The starting design is a 65-residue minibinder whose two helices lie against a mostly helical patch of its target, an Asp23/Gls24 family envelope stress response protein from Chloroflexota.

Target sequence: MNDQVSEKDISKTTISPEVLHKITRLTTLSVQGVSRMASVKNSLAQVFAQENAQGTKVLIKDDKVYADVYVVLFSDMNVRDISREIQERVSRAITEMVGLAVGGVNIHIMDIDFHA

Starting binder sequence: NSSLSLSSKQKDLLIEIAFRVYQEYLSVLDEIERRSGGRERERERKIVKKVFLQKMSQILSIINQ

Modelled complex:
Amino acid sequence: MNDQVSEKDISKTTISPEVLHKITRLTTLSVQGVSRMASVKNSLAQVFAQENAQGTKVLIKDDKVYADVYVVLFSDMNVRDISREIQERVSRAITEMVGLAVGGVNIHIMDIDFHA
Amino acid sequence: NSSLSLSSKQKDLLIEIAFRVYQEYLSVLDEIERRSGGRERERERKIVKKVFLQKMSQILSIINQ
Repeated sequence: MNDQVSEKDISKTTISPEVLHKITRLTTLSVQGVSRMASVKNSLAQVFAQENAQGTKVLIKDDKVYADVYVVLFSDMNVRDISREIQERVSRAITEMVGLAVGGVNIHIMDIDFHA
Repeated sequence: NSSLSLSSKQKDLLIEIAFRVYQEYLSVLDEIERRSGGRERERERKIVKKVFLQKMSQILSIINQ
């Protein structure tokens, strides 16, 4: 591994997966009806990587971003509408903030939180 | 202490700032869309987008160094 190769990192707009994870998390939490990110991603692989333990999975393939979002929603919410809004907002945020194309955003509803 | 490198906390703060800049940009776009005057609206959108992209590029450059 040669992380000192300057021809890519110095002259290019390279985005670390950490940035993509954080943008995805912040965007998702901004959607009305989302309670929190799901903690089910406590796998040793995620802890070992220390980059994306907050309920997101990000992959860059063929210059496109693919995101998986694991969330807990509040009760009495239309799951389909909220999922669609998360997909749309995350795709837009990544495209506009980072300039990368988005190939897909998958939403996984892991639990429901009740206000009381 | 490597004073030239960012801590994890500093990177988190910068990403949150970038996200706030993005949300403010969307708010300004919404305000422009509410106005009458279609051709002036398009000019305003282009100016605001250019400023947004410049700020975003600067913040992300710092984060990714």

On the binder's first helix, Asp12 forms a salt bridge with target Lys22 but also sits near the like charge of target Glu18. Binder Ile15 rests on target Val19 and Lys22, and binder Phe19 covers target Leu26, Thr27 and Met97. Binder Tyr22 lies across target Ala93, Glu96 and Met97, with a hydrogen bond to the glutamate. From the second helix, Phe52 meets target Glu96 and Met97, Met56 also meets Met97, and Asn64 touches the target's own Ile15.

All structures and changes in binding described here come from computation, not from experiment. Each candidate is made from and compared with the best design so far, called the reference.

What does Tyr25Trp do in the binder's first helix? Predicted affinity falls. The tyrosine only grazes target Glu96, whereas the tryptophan settles against it. A larger, mostly nonpolar ring may be a poor neighbour for a carboxylate that favors water, so added contact need not mean added benefit.

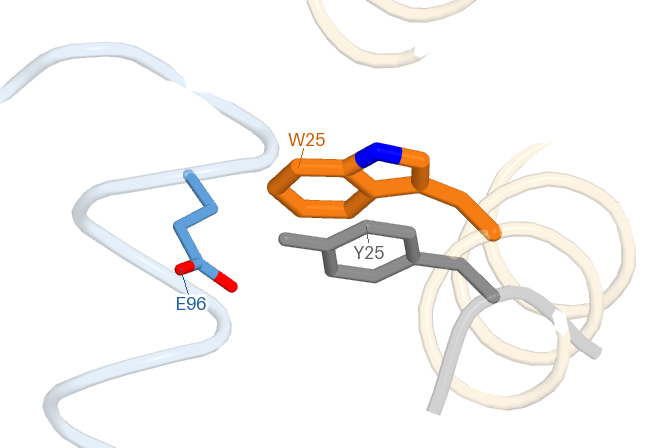
Tyr25Trp is shown beside target Glu96, with the old side chain gray, the new one orange and the target residue blue. Only one of the repeated predictions is pictured each time, with dashes for its possible hydrogen bonds; the description keeps to bonds found in a majority of the models.

How does the binder fare with Ile15Phe and Ala18Val in its first helix and Phe52Ala and Leu60Val in its second? It is predicted to bind far more weakly, and it cannot be placed reliably on the target. In the reference, binder Ile15 and Phe52 make substantial contacts, while Ala18 and Leu60 only brush the surface. Crowding near target Val19 and losing the ring over target Met97 are plausible causes, but the four mutations cannot be separated.

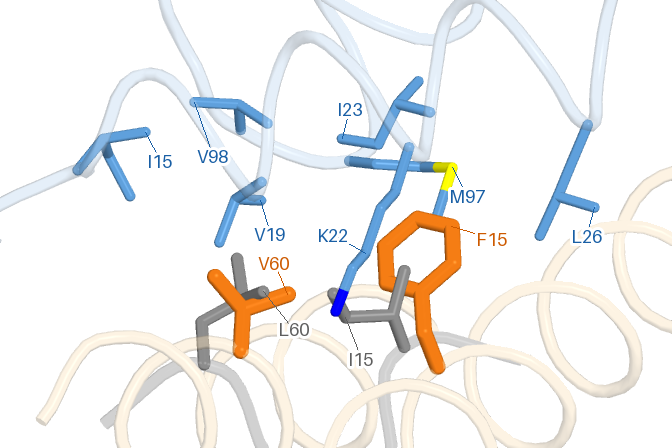
Ile15Phe and Leu60Val appear with target residues including Val19, Lys22 and Met97.

What follows from Lys11His and Asp12Gln, neighbours in the binder's first helix? Predicted affinity decreases sharply, and no dependable pose emerges. Binder Lys11 lies just within reach of target Glu18 in the reference, and Asp12 pairs with target Lys22. The mutations remove two charges that complement the target's, although this candidate cannot show which change matters.

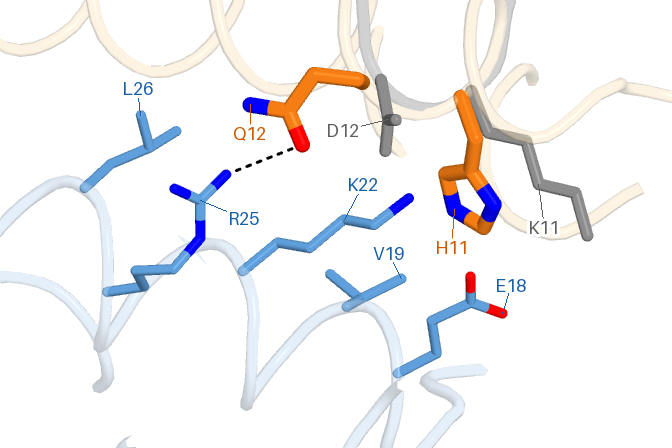
Lys11His and Asp12Gln are drawn near target Glu18, Val19, Lys22, Arg25 and Leu26.

And what of Lys11Tyr on its own? This candidate is a far poorer predicted binder, again without a clear position on the target. The lysine's faint contact with target Glu18 hardly explains so large a loss. Its positive charge may ease the repulsion between that glutamate and binder Asp12, or the site may tolerate rings badly; either idea also fits the histidine candidate.

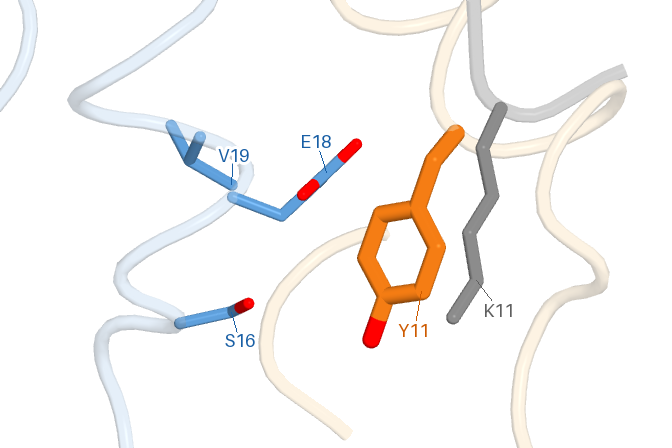
Lys11Tyr is shown with target Ser16, Glu18 and Val19.

Does Lys50Ile, in the binder's second helix, make a difference? Predicted affinity rises, and this candidate becomes the reference. Neither side chain keeps a contact with the target, so the interface offers no explanation. Removing one charge from a lysine-rich stretch might help the binder's own fold.

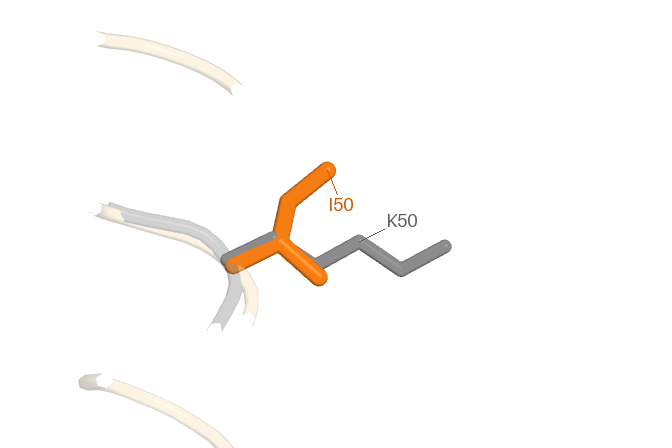
Lys50Ile is shown with the old binder laid onto the new pose and no target residue close enough to draw.

What happens when the same helix takes Met56Asn and Ser57Asn? The binder is predicted to bind more tightly, and both mutations join Lys50Ile in the reference. Like the methionine, Asn56 lies against target Met97, but its amide also forms a hydrogen bond to that residue's backbone. Binder position 57 loses a glancing contact with target Ile10. The new bond is the likelier source of the gain, though the pair is tested together.

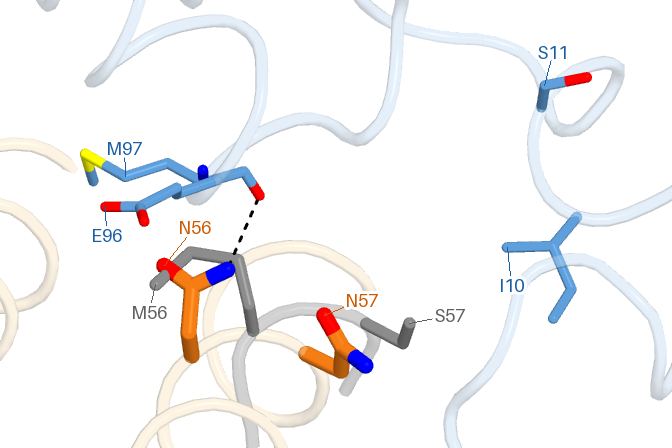
Met56Asn and Ser57Asn appear with target Ile10, Ser11, Glu96 and Met97.

Where do Ile15Tyr and Leu60Ser, one on each helix, leave the binder? Its predicted affinity is much lower. The tyrosine still meets target Val19 and Lys22 but lacks the contact with Glu18 that isoleucine makes in the reference. The serine gives up leucine's light touch on target Val19 and Met97.

Elsewhere, binder Phe19 gains target Ser30, but binder Phe52 loses target Glu96, Asn56 no longer nestles against target Met97, and Asn64 loses a hydrogen bond to the backbone of target Ser16. Such scattered changes suggest that the bulkier ring, the smaller polar serine or both alter how the binder sits.

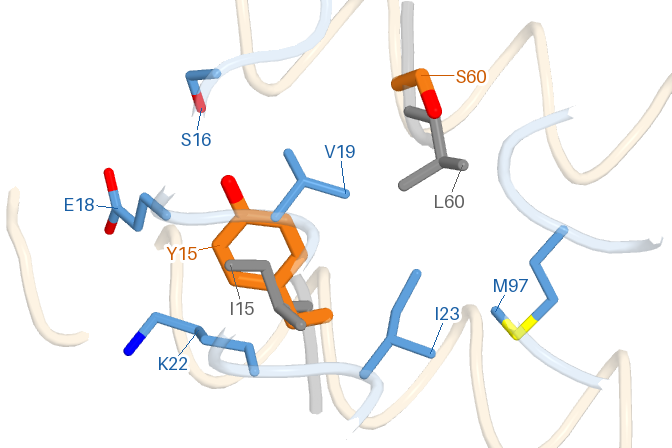
Ile15Tyr and Leu60Ser are drawn among target residues including Glu18, Val19, Lys22 and Met97.

What is the effect of Lys49Arg in the binder's second helix? Predicted affinity is essentially unchanged, and the reference stays. The lysine has no lasting partner on the target, while arginine, with its broad guanidinium group, forms a salt bridge to target Glu96. Meanwhile, binder Asn64 loses its bond to the backbone of target Ser16. The two effects may cancel, or the bridge may be worth little in competition with water.

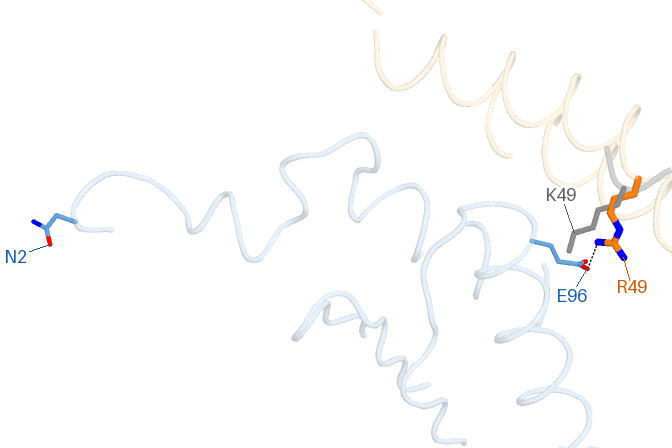
Lys49Arg is shown with target Asn2 and Glu96.

How do Gln23Leu and Tyr25Phe in the binder's first helix combine with Lys49Ile and Leu60Pro in its second? Predicted affinity falls steeply, leaving no trustworthy pose. None of the original residues has more than a marginal contact with the target. Proline is the natural suspect, since it lacks the backbone amide hydrogen that a helix needs and could distort the stretch between binder Asn56 and Asn64. The other three mutations may contribute too.

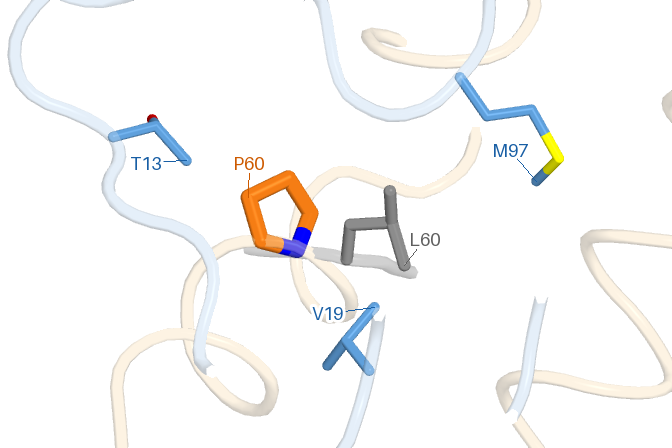
Leu60Pro appears near target Thr13, Val19 and Met97.

What if the binder's first helix carries Asp12Arg and Tyr22Asp? The result is a much poorer predicted binder whose placement is uncertain. In the reference pose, arginine would face target Lys22 with a like charge in place of a salt bridge. Aspartate would remove the ring covering target Ala93, Glu96 and Met97 and put a negative charge near that glutamate. Either mismatch could account for the loss.

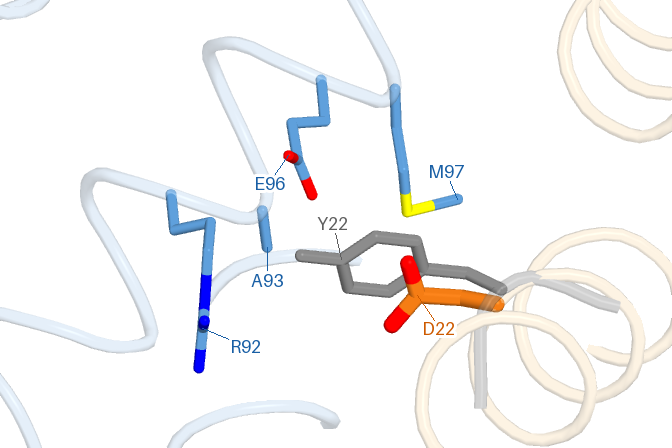
Tyr22Asp is laid onto the earlier design's pose beside target Arg92, Ala93, Glu96 and Met97.

Do Ser2Asn and Ser5Lys, in the loop at the binder's N terminus, change anything? Predicted affinity holds about level, and neither is kept. Both positions lack a steady partner on the target before and after, so the new amide and charge presumably face solvent.

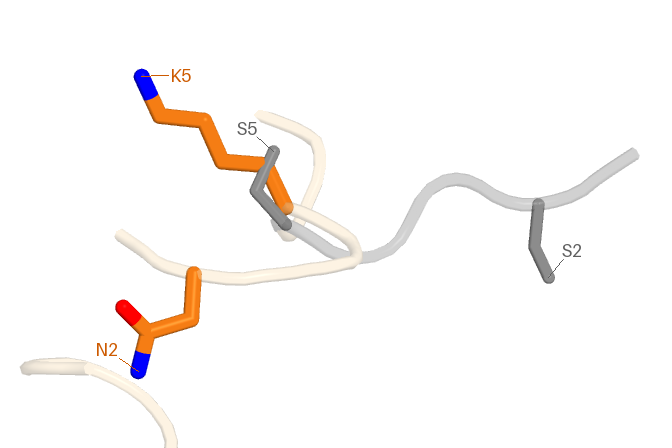
Ser2Asn and Ser5Lys are shown with the old binder laid onto the new pose and no target residue in drawing range.

What about Ser3Gly in the same loop? Predicted affinity stays much the same, as does the reference's standing. Glycine allows the backbone more freedom, but neither it nor the serine engages the target. The bond from binder Asn64 to the backbone of target Ser16 disappears without evident cost, which suggests that this bond alone counts for little.

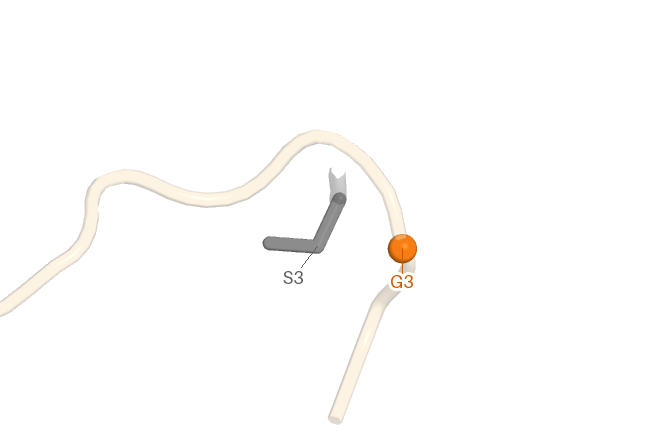
Ser3Gly is shown with no target residue near enough to include.

How does the binder respond to Asp12Gln and Ala18Met in its first helix? It is predicted to bind about as tightly as the reference, and the pair is not adopted. Glutamine trades the salt bridge for hydrogen bonds to target Glu18 and Lys22, and removes the like charge beside Glu18. Binder Met18 lies against target Met97, which alanine scarcely reaches. Binder Phe19 and Leu60 also gain contacts with target Met97 and Val19, respectively.

The salt bridge thus seems replaceable, at least alongside Met18. Taken with Lys11Tyr, this points toward position 11 as the trouble in the earlier Lys11His and Asp12Gln candidate.

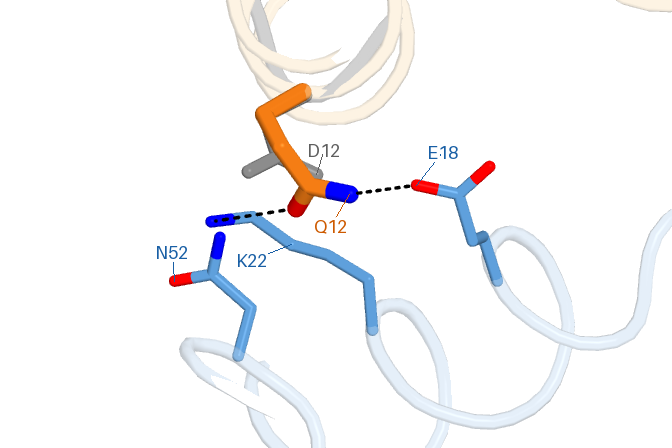
Asp12Gln is drawn with target Glu18, Lys22 and Asn52, with the old binder laid onto the new pose.

What comes of Glu24Gly in the binder's first helix, Ser36Phe in the connecting loop, and Lys49Arg and Ile63Val in the second helix? Predicted affinity increases, and all four enter the reference. Arg49 again bridges to target Glu96, and Val63 rests against target Val19, which the larger isoleucine only skims. Binder positions 24 and 36 have no stable target contact in either form.

Elsewhere, binder Phe19 gains contact with target Met97, while binder Tyr22 loses its hydrogen bond to target Glu96. Since Lys49Arg alone makes no clear difference, the gain probably needs at least one other mutation, perhaps through a closer fit at Val63.

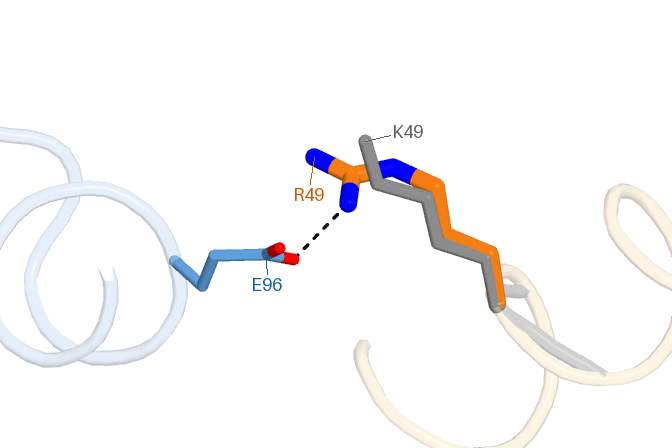
Lys49Arg appears beside target Glu96, with the old binder laid onto the new pose.

Does Arg39Ala, early in the binder's second helix, matter? Predicted affinity shows no clear change, so the reference keeps its arginine. Neither residue holds a contact with the target, and alanine suits a helix, which may be why losing a long, charged side chain is tolerated.

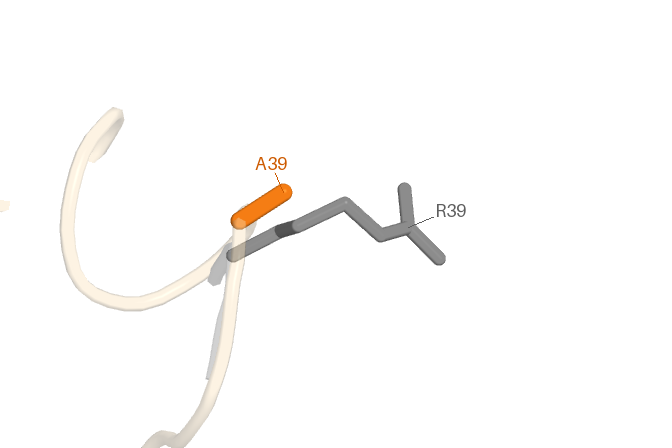
Arg39Ala is shown without target residues, as none lies close enough.

What results from Lys46Glu, Arg49Lys, Asn56Met and Asn57Ser, all in the binder's second helix? This candidate is predicted to bind more weakly. Three of the mutations restore starting residues: Lys49 drops the salt bridge to target Glu96, Met56 touches target Met97 without bonding to its backbone, and Ser57 lacks the asparagine's faint contact with Met97. Binder position 46 engages the target in neither form, and binder Tyr22 regains its hydrogen bond to target Glu96. The lost polar links at 49 and 56 are a reasonable explanation, though neither is isolated.

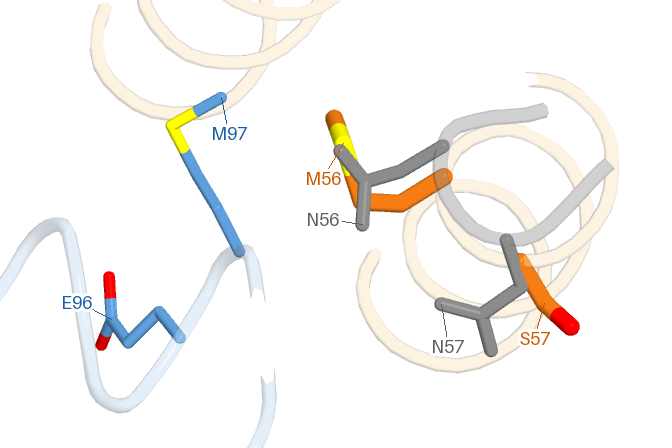
Asn56Met and Asn57Ser are drawn with target Glu96 and Met97.

The best design overall carries Glu24Gly, Ser36Phe, Lys49Arg, Lys50Ile, Met56Asn, Ser57Asn and Ile63Val. Its predicted affinity is far higher than that of the starting design, and its interface is modelled with confidence.

Final binder sequence: NSSLSLSSKQKDLLIEIAFRVYQGYLSVLDEIERRFGGRERERERKIVRIVFLQKNNQILSIVNQ

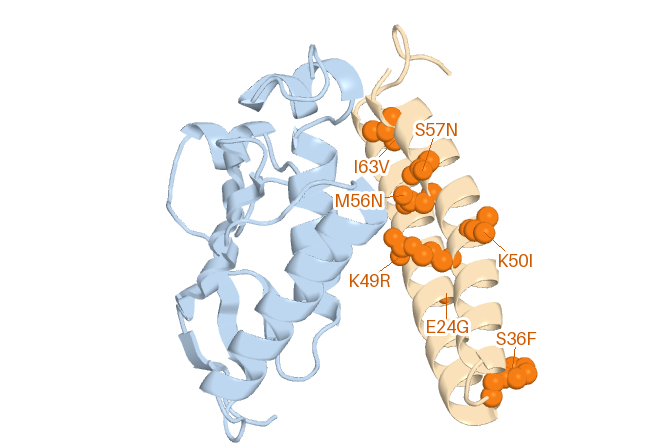
The whole final complex shows the target in pale blue, the binder in pale orange and the side chains that differ from the start as orange spheres.

For this target, the predictions favor a nonpolar and aromatic binder face edged with polar partners. Binder Ile15 and Val63 supply branched aliphatic side chains against target Val19. The rings of binder Phe19, Tyr22 and Phe52 gather around target Met97 and extend over Leu26, Thr27, Ala93 and Glu96. Asparagines at binder positions 56 and 64 bond to the target's backbone, the former at Met97 and the latter at Thr14 and Ser16.

Around this face, the predictions favor keeping binder Lys11 near target Glu18 and giving target Lys22 a partner at position 12, either aspartate or, alongside Met18, glutamine. Binder Arg49 complements target Glu96, although it brings no gain alone. Binder Ile50 is favored despite making no steady target contact.

The predictions disfavor tyrosine at binder position 11 and tryptophan at 25. With less certainty, because the evidence comes from combined mutations, they also argue against aromatic rings at 15, removing the rings at 22 or 52, charges that match those of nearby target residues, and replacing Leu60 with a smaller residue or proline.